# A nanobody against an ATP-binding protein from Streptosporangiaceae

The target, an ATP-binding protein from Streptosporangiaceae or possibly one domain of it: MKDDGVPAHVTRAARECAFSLADLPDLREYAAAEALRRGMREDAIGDFLVALNEVATNAVTHGSTKARLTIWSEGPALVVAVHDDGPEWRLEGEPGHDPPPEDATSGMGLWVARMLSSDLHVTTGPGGTTVTMRFRVGQG

The starting nanobody: QLQLVESGGGLVQAGGSMRLSCAASGSVSGYISGWHRQAPGKQRELVAAIAGRLTVYDDSVKGRFTISRDNTKNTVYLQMNSLKVEDTAVYYCAREDGKSFGNVYWGQGTQVTVSS

Structure prediction before any mutation:
């Protein structure tokens, strides 16, 4: 059918996949394709992938060997959640709200992800940690 | 120009199994390969995708369908077990490049009909 800015098919259901550190390049490729299917503009994909990469890398290097990515839509937002079964985070303030100290080896990724997403939320406890991000779709 | 040719569709009874194949005229390694389906009156939907070792399934087929590929034969497979009438659709093979946005190649489709 004629392309009028609406994809040939539109996926509404949540999508989920498990991944490990070795899968990160493929995860980024899949996530980009899924974001496009759900209406993210091409010029927004770069920032989306940077944010995703930081959160996904953190999930599979934070004491866990694998994590789970879930992608779904909430109105005009693409929502991405990354869950790992690793050790509970020790939250010393709002994660990602302040840039880490110059010599820090961690924390930079969440700060970057928060700056590049519309919203970032962390839920952490004995069952693991979930980082949920929102990105606007269909807008410039 | 990349060509994708599906095969293996047909008529099968509910509870049965079927294997779809998608022969590509070029490499599938380094890309996202997928199976999509379109039932009458519905939009085309992703059934399964494979990128490297990463696999993604629609909830309605998880545990019943398995996507795989053979990079030496440039062929992507969908093993469908425990088929239901609701799986009746035209199945399309796709190859996607997440880095070349909007660049999706489609096969011609193969009909799968599941009878009760």
């Amino acid at each position: 059918m004629k392309d009028d800015g609406v994809p040939a098919h539109v996926t509404r259901a949540a999508r989920e996949c498990a991944f490990s550190l070795a899968d990160l390049p493929d995860l980024r490729e899949y996530a980009a394709a899924e974001a496009l299917r759900r209406g993210m503009r091409e010029d927004a994909i770069g920032d989306f992938l940077v944010a995703l990469n930081e959160v996904a890398t953190n999930a599979v290097t934070h004491g866990s060997t694998k994590a789970r990515l879930t992608i779904w839509s909430e109105g005009p937002a693409l929502v991405v959640a990354v869950h790992d079964d690793g050790p509970e985070w020790r939250l010393e303030g709002e994660p990602g709200h302040d840039p880490p100290p110059e010599d820090a080896t961690s924390g930079m990724g969440l700060w970057v992800a928060r700056m590049l997403s519309s919203d970032l939320h962390v839920t952490t406890g004995p069952g693991g940690t979930t980082v949920t991000m929102r990105f606007r779709v269909g807008q410039g | 120009q990349l060509q994708l040719v599906e095969s293996g569709g047909g008529l099968v009874q509910a509870g049965g199994s079927m294997r779809l194949s998608c022969a590509a005229s070029g490499s599938v390694s380094g890309y996202i390969s997928g199976w999509h389906r379109q039932a009458p009156g519905k939009q085309r939907e992703l059934v399964a995708a494979i990128a490297g070792r990463l696999t993604v399934y629609d909830d309605s087929v998880k545990g019943r369908f398995t996507i795989s590929r053979d990079n030496t034969k440039n062929t992507v497979y969908l093993q469908m077990n425990s088929l239901k009438v609701e799986d009746t659709a035209v199945y399309y093979c796709a190859r996607e490049d997440g880095k070349s946005f909007g660049n999706v190649y489609w096969g011609q489709g193969t009909q799968v009909t599941v009878s009760s």

The site combined a helical face of the target, from D23 to I45, with the strand from R15 to F19 and the loop before it. Acidic D23, D26 and E29 lay along the helical face, R15 and R37 supplied positive charge, and C17, F19, L27, Y30 and L36 offered nonpolar surface.

All structures and effects on binding described here came from computation, and none from measurement. Each variant was built from and compared with the reference, the best design up to that point. Numbering is sequential along each chain and follows no antibody scheme; mutations are always in the binder.

## CDR2 and CDR3 across the site

The first variant combined R53N and V56P in CDR2. R53 had formed a salt bridge with target D23, while V56 had rested against target R15, C17 and Y30. The modelled interaction got weaker, and no reliable pose emerged. Asparagine gives up the charge and proline constrains the backbone, so either could have been responsible.

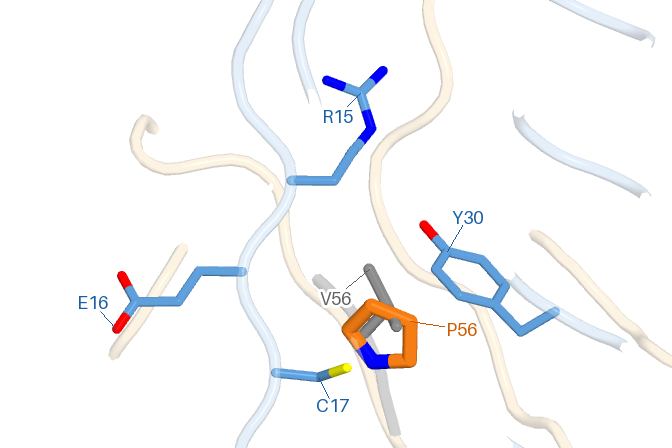
V56P near target R15, E16, C17 and Y30, with the old side chain gray, the new one orange and target residues blue. Each close-up shows one of several predicted models, with close polar atoms joined by dashes; the text goes by what most predictions agree on, which may be fewer bonds.

Next came T55S in CDR2 with G98R in CDR3. T55 had only grazed target C17, as G98 had target E29 and A32. This pair weakened the modelled interaction greatly and left the binder's placement uncertain. Arginine near a glutamate looks attractive, but the loop may have needed glycine's small size or flexibility; the serine's share was unknown.

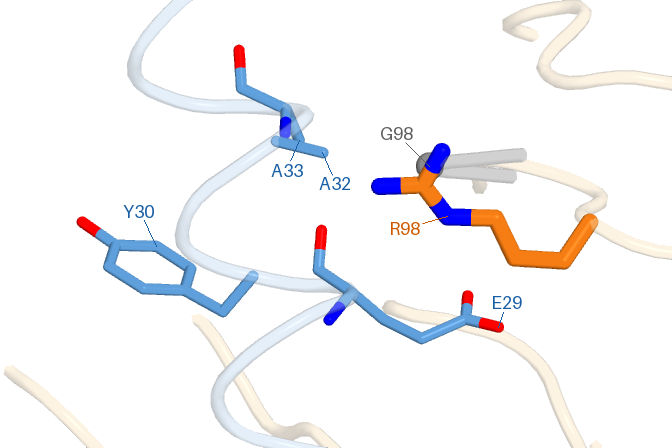
G98R, overlaid on the reference pose, with target E29, Y30, A32 and A33.

A51N and E96K changed a CDR2 alanine lying against target D26 and a CDR3 glutamate paired with target R37. The modelled interaction became much weaker. There was no dependable pose to inspect, but turning a salt bridge into a meeting of positive charges was a plausible cause, alongside any effect of the asparagine.

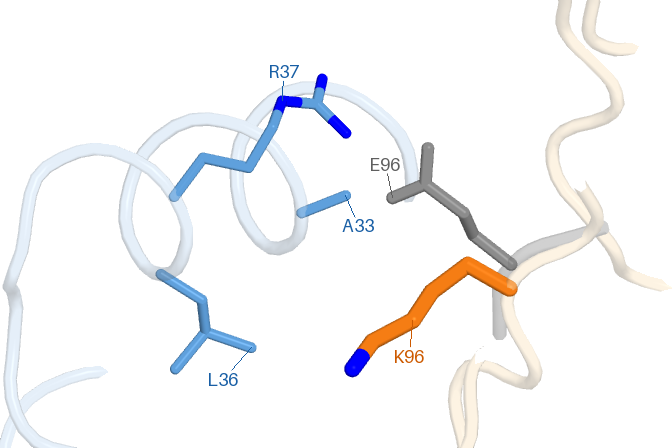
E96K, overlaid on the reference pose, with target A33, L36 and R37.

V56K alone replaced the valine seated against target R15, C17 and Y30. A large drop in predicted strength followed, with no convincing pose. Lysine probably suited this partly nonpolar patch poorly, and it would have brought positive charge close to target R15.

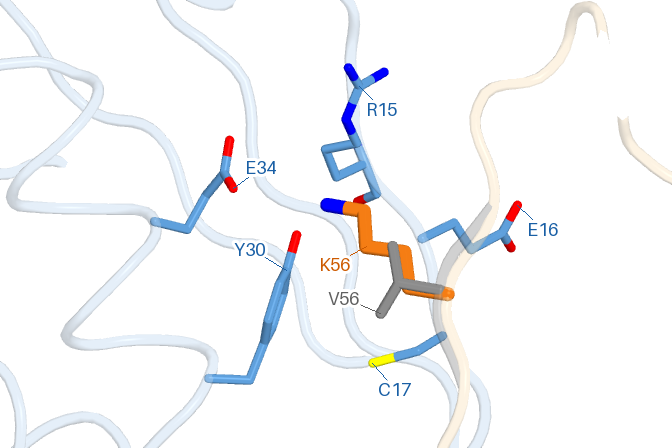
V56K, overlaid on the reference pose, with target R15, E16, C17, Y30 and E34.

F101Y added a hydroxyl to the CDR3 ring that leaned on target L36. The modelled interaction was far weaker, and the complex could not be placed reliably. The ring may have occupied a snug site with neither room nor a good partner for a polar tip.

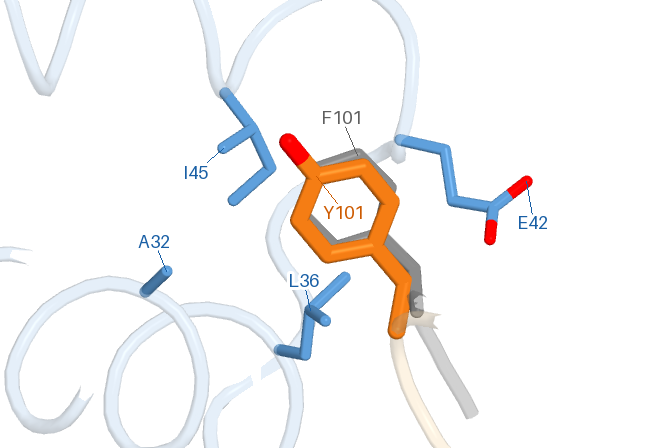
F101Y beside target A32, L36, E42 and I45.

A51L enlarged the side chain against target D26, while G102A altered a CDR3 position with no consistent target contact. The modelled interaction got stronger, and this variant became the reference. L51 reached target E29 as well as D26, A102 still made no lasting contact, and binder I32 in CDR1 lost its packing against target Y30. Leucine's longer reach was a likely contributor, although alanine could also have steadied the loop.

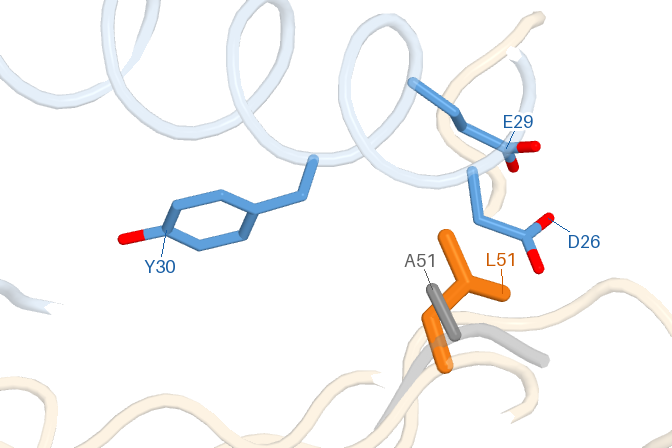
A51L beside target D26, E29 and Y30.

## The helical face and its nonpolar patches

In the new reference, binder L54 nestled among target F19, D23, D26 and L27, and binder V56 lay on target C17 and Y30. L54R with V56D put a charge at both positions. The modelled interaction weakened sharply, leaving no trustworthy pose. Charged groups are costly to remove from water, which probably counted against them here despite the acids near position 54.

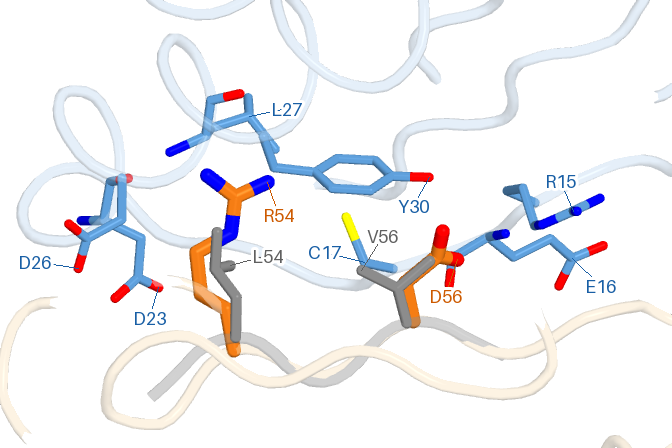
L54R and V56D, overlaid on the reference pose, with target R15, C17, D23, D26, L27 and Y30.

E96R and F101I together changed CDR3's salt bridge to target R37 and its ring, now against target A32, L36, E42 and I45. The result was a much weaker modelled interaction with unresolved geometry. Charge repulsion, loss of the broad aromatic surface, or both could have explained it.

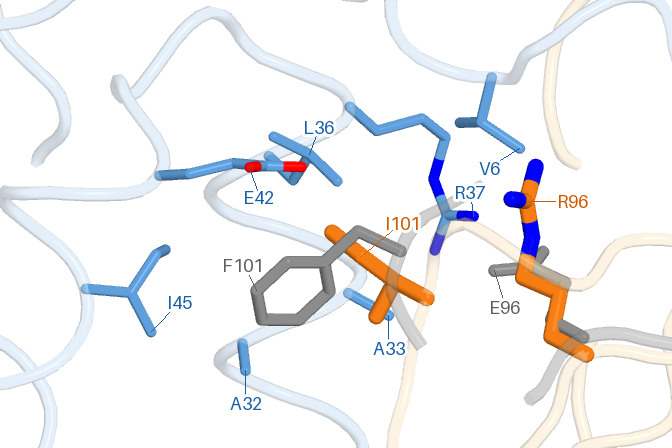
F101I and E96R, overlaid on the reference pose, with target A32, L36, R37, E42 and I45.

G98F placed a ring where glycine had just brushed target E29. Predicted binding became far weaker, and no clear pose was found. Taken with the earlier arginine variant, this suggested that position 98 had little room or needed a backbone shape that glycine adopts easily.

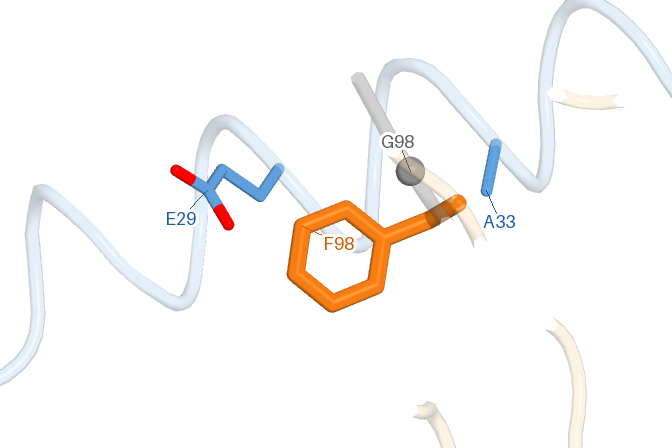
G98F beside target E29 and A33.

L54S shortened the leucine among target F19, D23, D26 and L27, and K99Y replaced a CDR3 lysine that by then only skimmed target E29. Together they made the modelled interaction much weaker. The new contacts could not be assigned, but lost packing and lost positive charge near an acidic surface were both reasonable suspects.

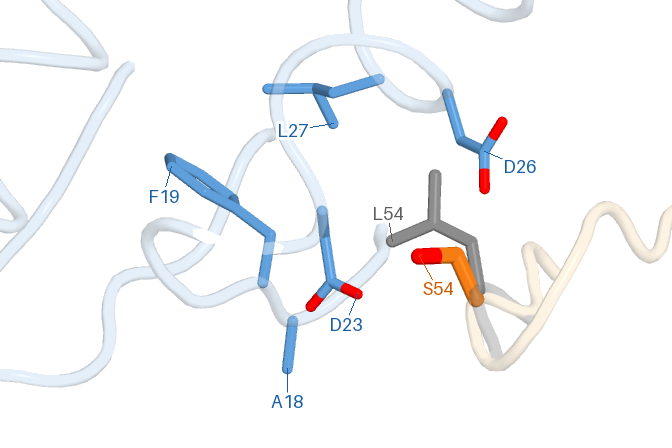
L54S, overlaid on the reference pose, with target A18, F19, D23, D26 and L27.

Another variant paired L54R, in that same patch, with Y57L, at a CDR2 tyrosine in glancing contact with target A14, R15 and E16. The modelled interaction lost a great deal of strength and had no settled pose. Sharing L54R with an earlier weak variant cast suspicion on the arginine without isolating it.

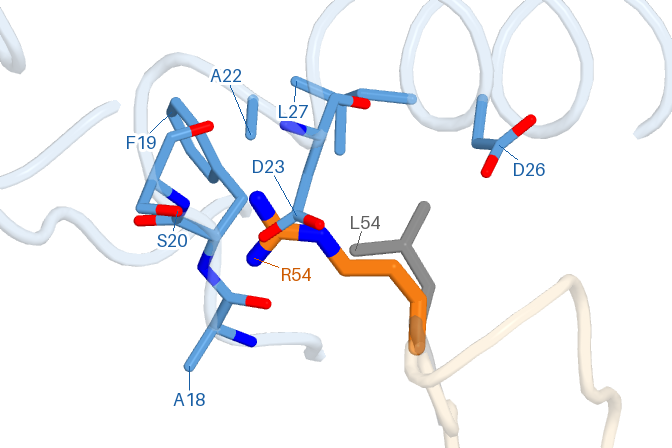
L54R, overlaid on the reference pose, with target residues including F19, D23, D26 and L27.

R53Y, on its own, exchanged the arginine paired with target D23 for a neutral aromatic residue. It left the modelled interaction far weaker and the pose uncertain. As with the R53N variant, the loss was consistent with a preference for positive charge near this acidic stretch.

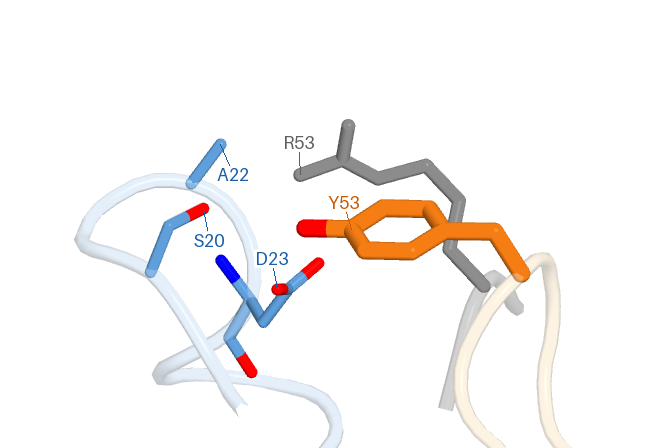
R53Y, overlaid on the reference pose, with target S20, A22 and D23.

L54Y and E96Q enlarged the residue against target F19, D23, D26 and L27 and neutralized the partner of target R37. Predicted strength fell steeply, with no reliable arrangement of the chains. Tyrosine may have crowded the leucine's site, and glutamine could not have kept the ionic attraction.

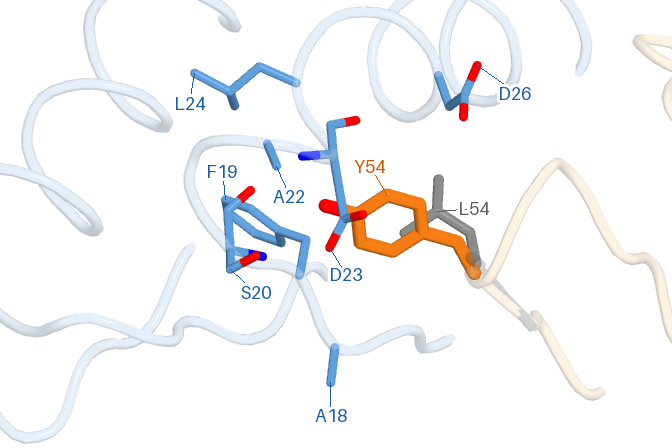
L54Y, overlaid on the reference pose, with target residues including F19, D23, L24 and D26.

## CDR2 along the strand and helix

Y57Q changed only the tyrosine that lightly touched target A14, R15 and E16. The modelled interaction grew stronger, and the mutation joined A51L and G102A in the reference. Q57 formed a backbone-to-backbone hydrogen bond with target E16. Since that bond used no side-chain atoms, glutamine probably helped indirectly, by letting the chains settle together. Any similar benefit from Y57L could have been masked by L54R.

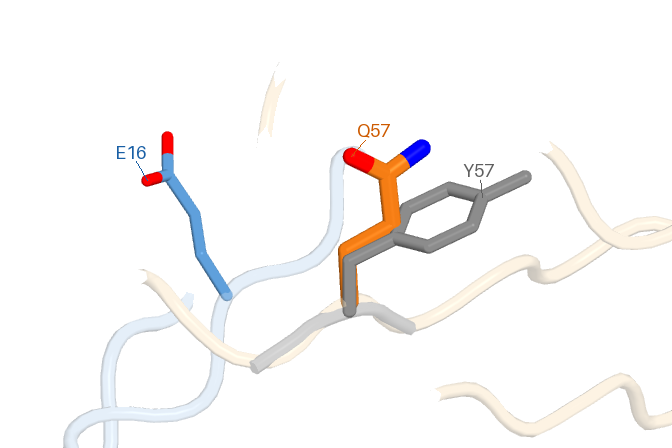
Y57Q beside target E16.

L54N was then combined with Y105N in CDR3. The leucine still lay among target F19, D23, D26 and L27, whereas the tyrosine had no persistent target contact. A far weaker modelled interaction resulted, without a credible pose. Asparagine is near leucine in size but polar, so lost hydrophobic packing was plausible, though Y105N might have disturbed the binder itself.

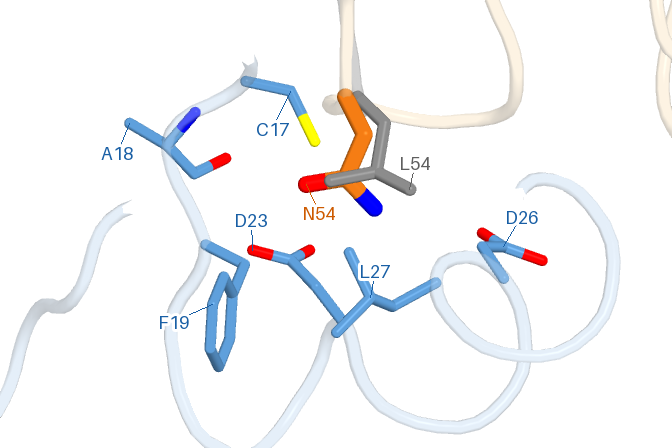
L54N, overlaid on the reference pose, with target C17, A18, F19, D23, D26 and L27.

L51K and T55E introduced opposite charges into CDR2. L51 had lain against target D26 and E29, and T55 had made marginal contact with target E16 and C17. The pair strengthened the modelled interaction, and both were kept. K51 retained the packing on target D26 and formed salt bridges with D26 and E29, while E55 only grazed target E16, C17 and A18. Elsewhere, binder framework residue H36 came to rest on target R37, and binder D97 no longer sat near the like charge of target E29. Better charge matching around K51 seemed the likeliest reason, but neither mutation was tested alone.

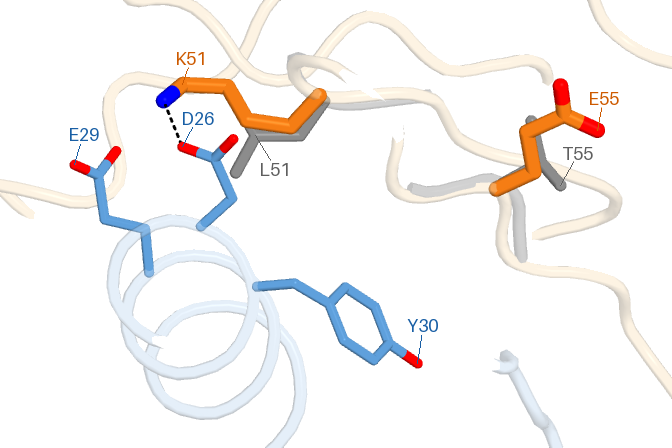
L51K and T55E, with target D26, E29 and Y30.

## The whole interface

The best design overall carried A51K, T55E, Y57Q and G102A relative to the start: QLQLVESGGGLVQAGGSMRLSCAASGSVSGYISGWHRQAPGKQRELVAAIKGRLEVQDDSVKGRFTISRDNTKNTVYLQMNSLKVEDTAVYYCAREDGKSFANVYWGQGTQVTVSS

Its modelled interaction was far stronger than the starting design's, and its pose was predicted with confidence. The binder's framework took part too: L46 made a backbone hydrogen bond to target R15, D59 bonded backbone to backbone with target A14, and K62 formed a salt bridge with target E16, although binder D59 also lay near that acid.

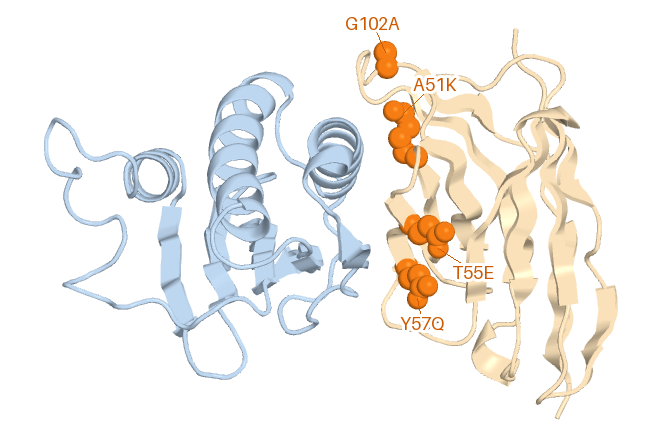
The final complex, with the target pale blue, the binder pale orange and side chains that differ from the start as orange spheres.

For this target, the predictions favored nonpolar anchors surrounded by matched charges. The binder's anchors were L54 against target C17, D26, L27 and Y30, V56 against target C17 and Y30, and F101 against target A32, L36, E42 and I45. Lysine at binder position 51 faced target D26 and E29, while binder E96 and D58 answered target R37 and R15. Arginine was preferred at position 53, although its salt bridge was not among the final contacts. Along the target's strand, the predictions favored backbone pairing, with glutamine at binder position 57.

The clearest things to avoid in the binder, on these predictions, were lysine at 56, tyrosine at 53 or 101, and bulk in place of G98, each tested by a single mutation. Replacing L54 with a polar, charged or larger residue, or removing the negative charge of E96, was also consistently disfavored, though always in the company of another mutation.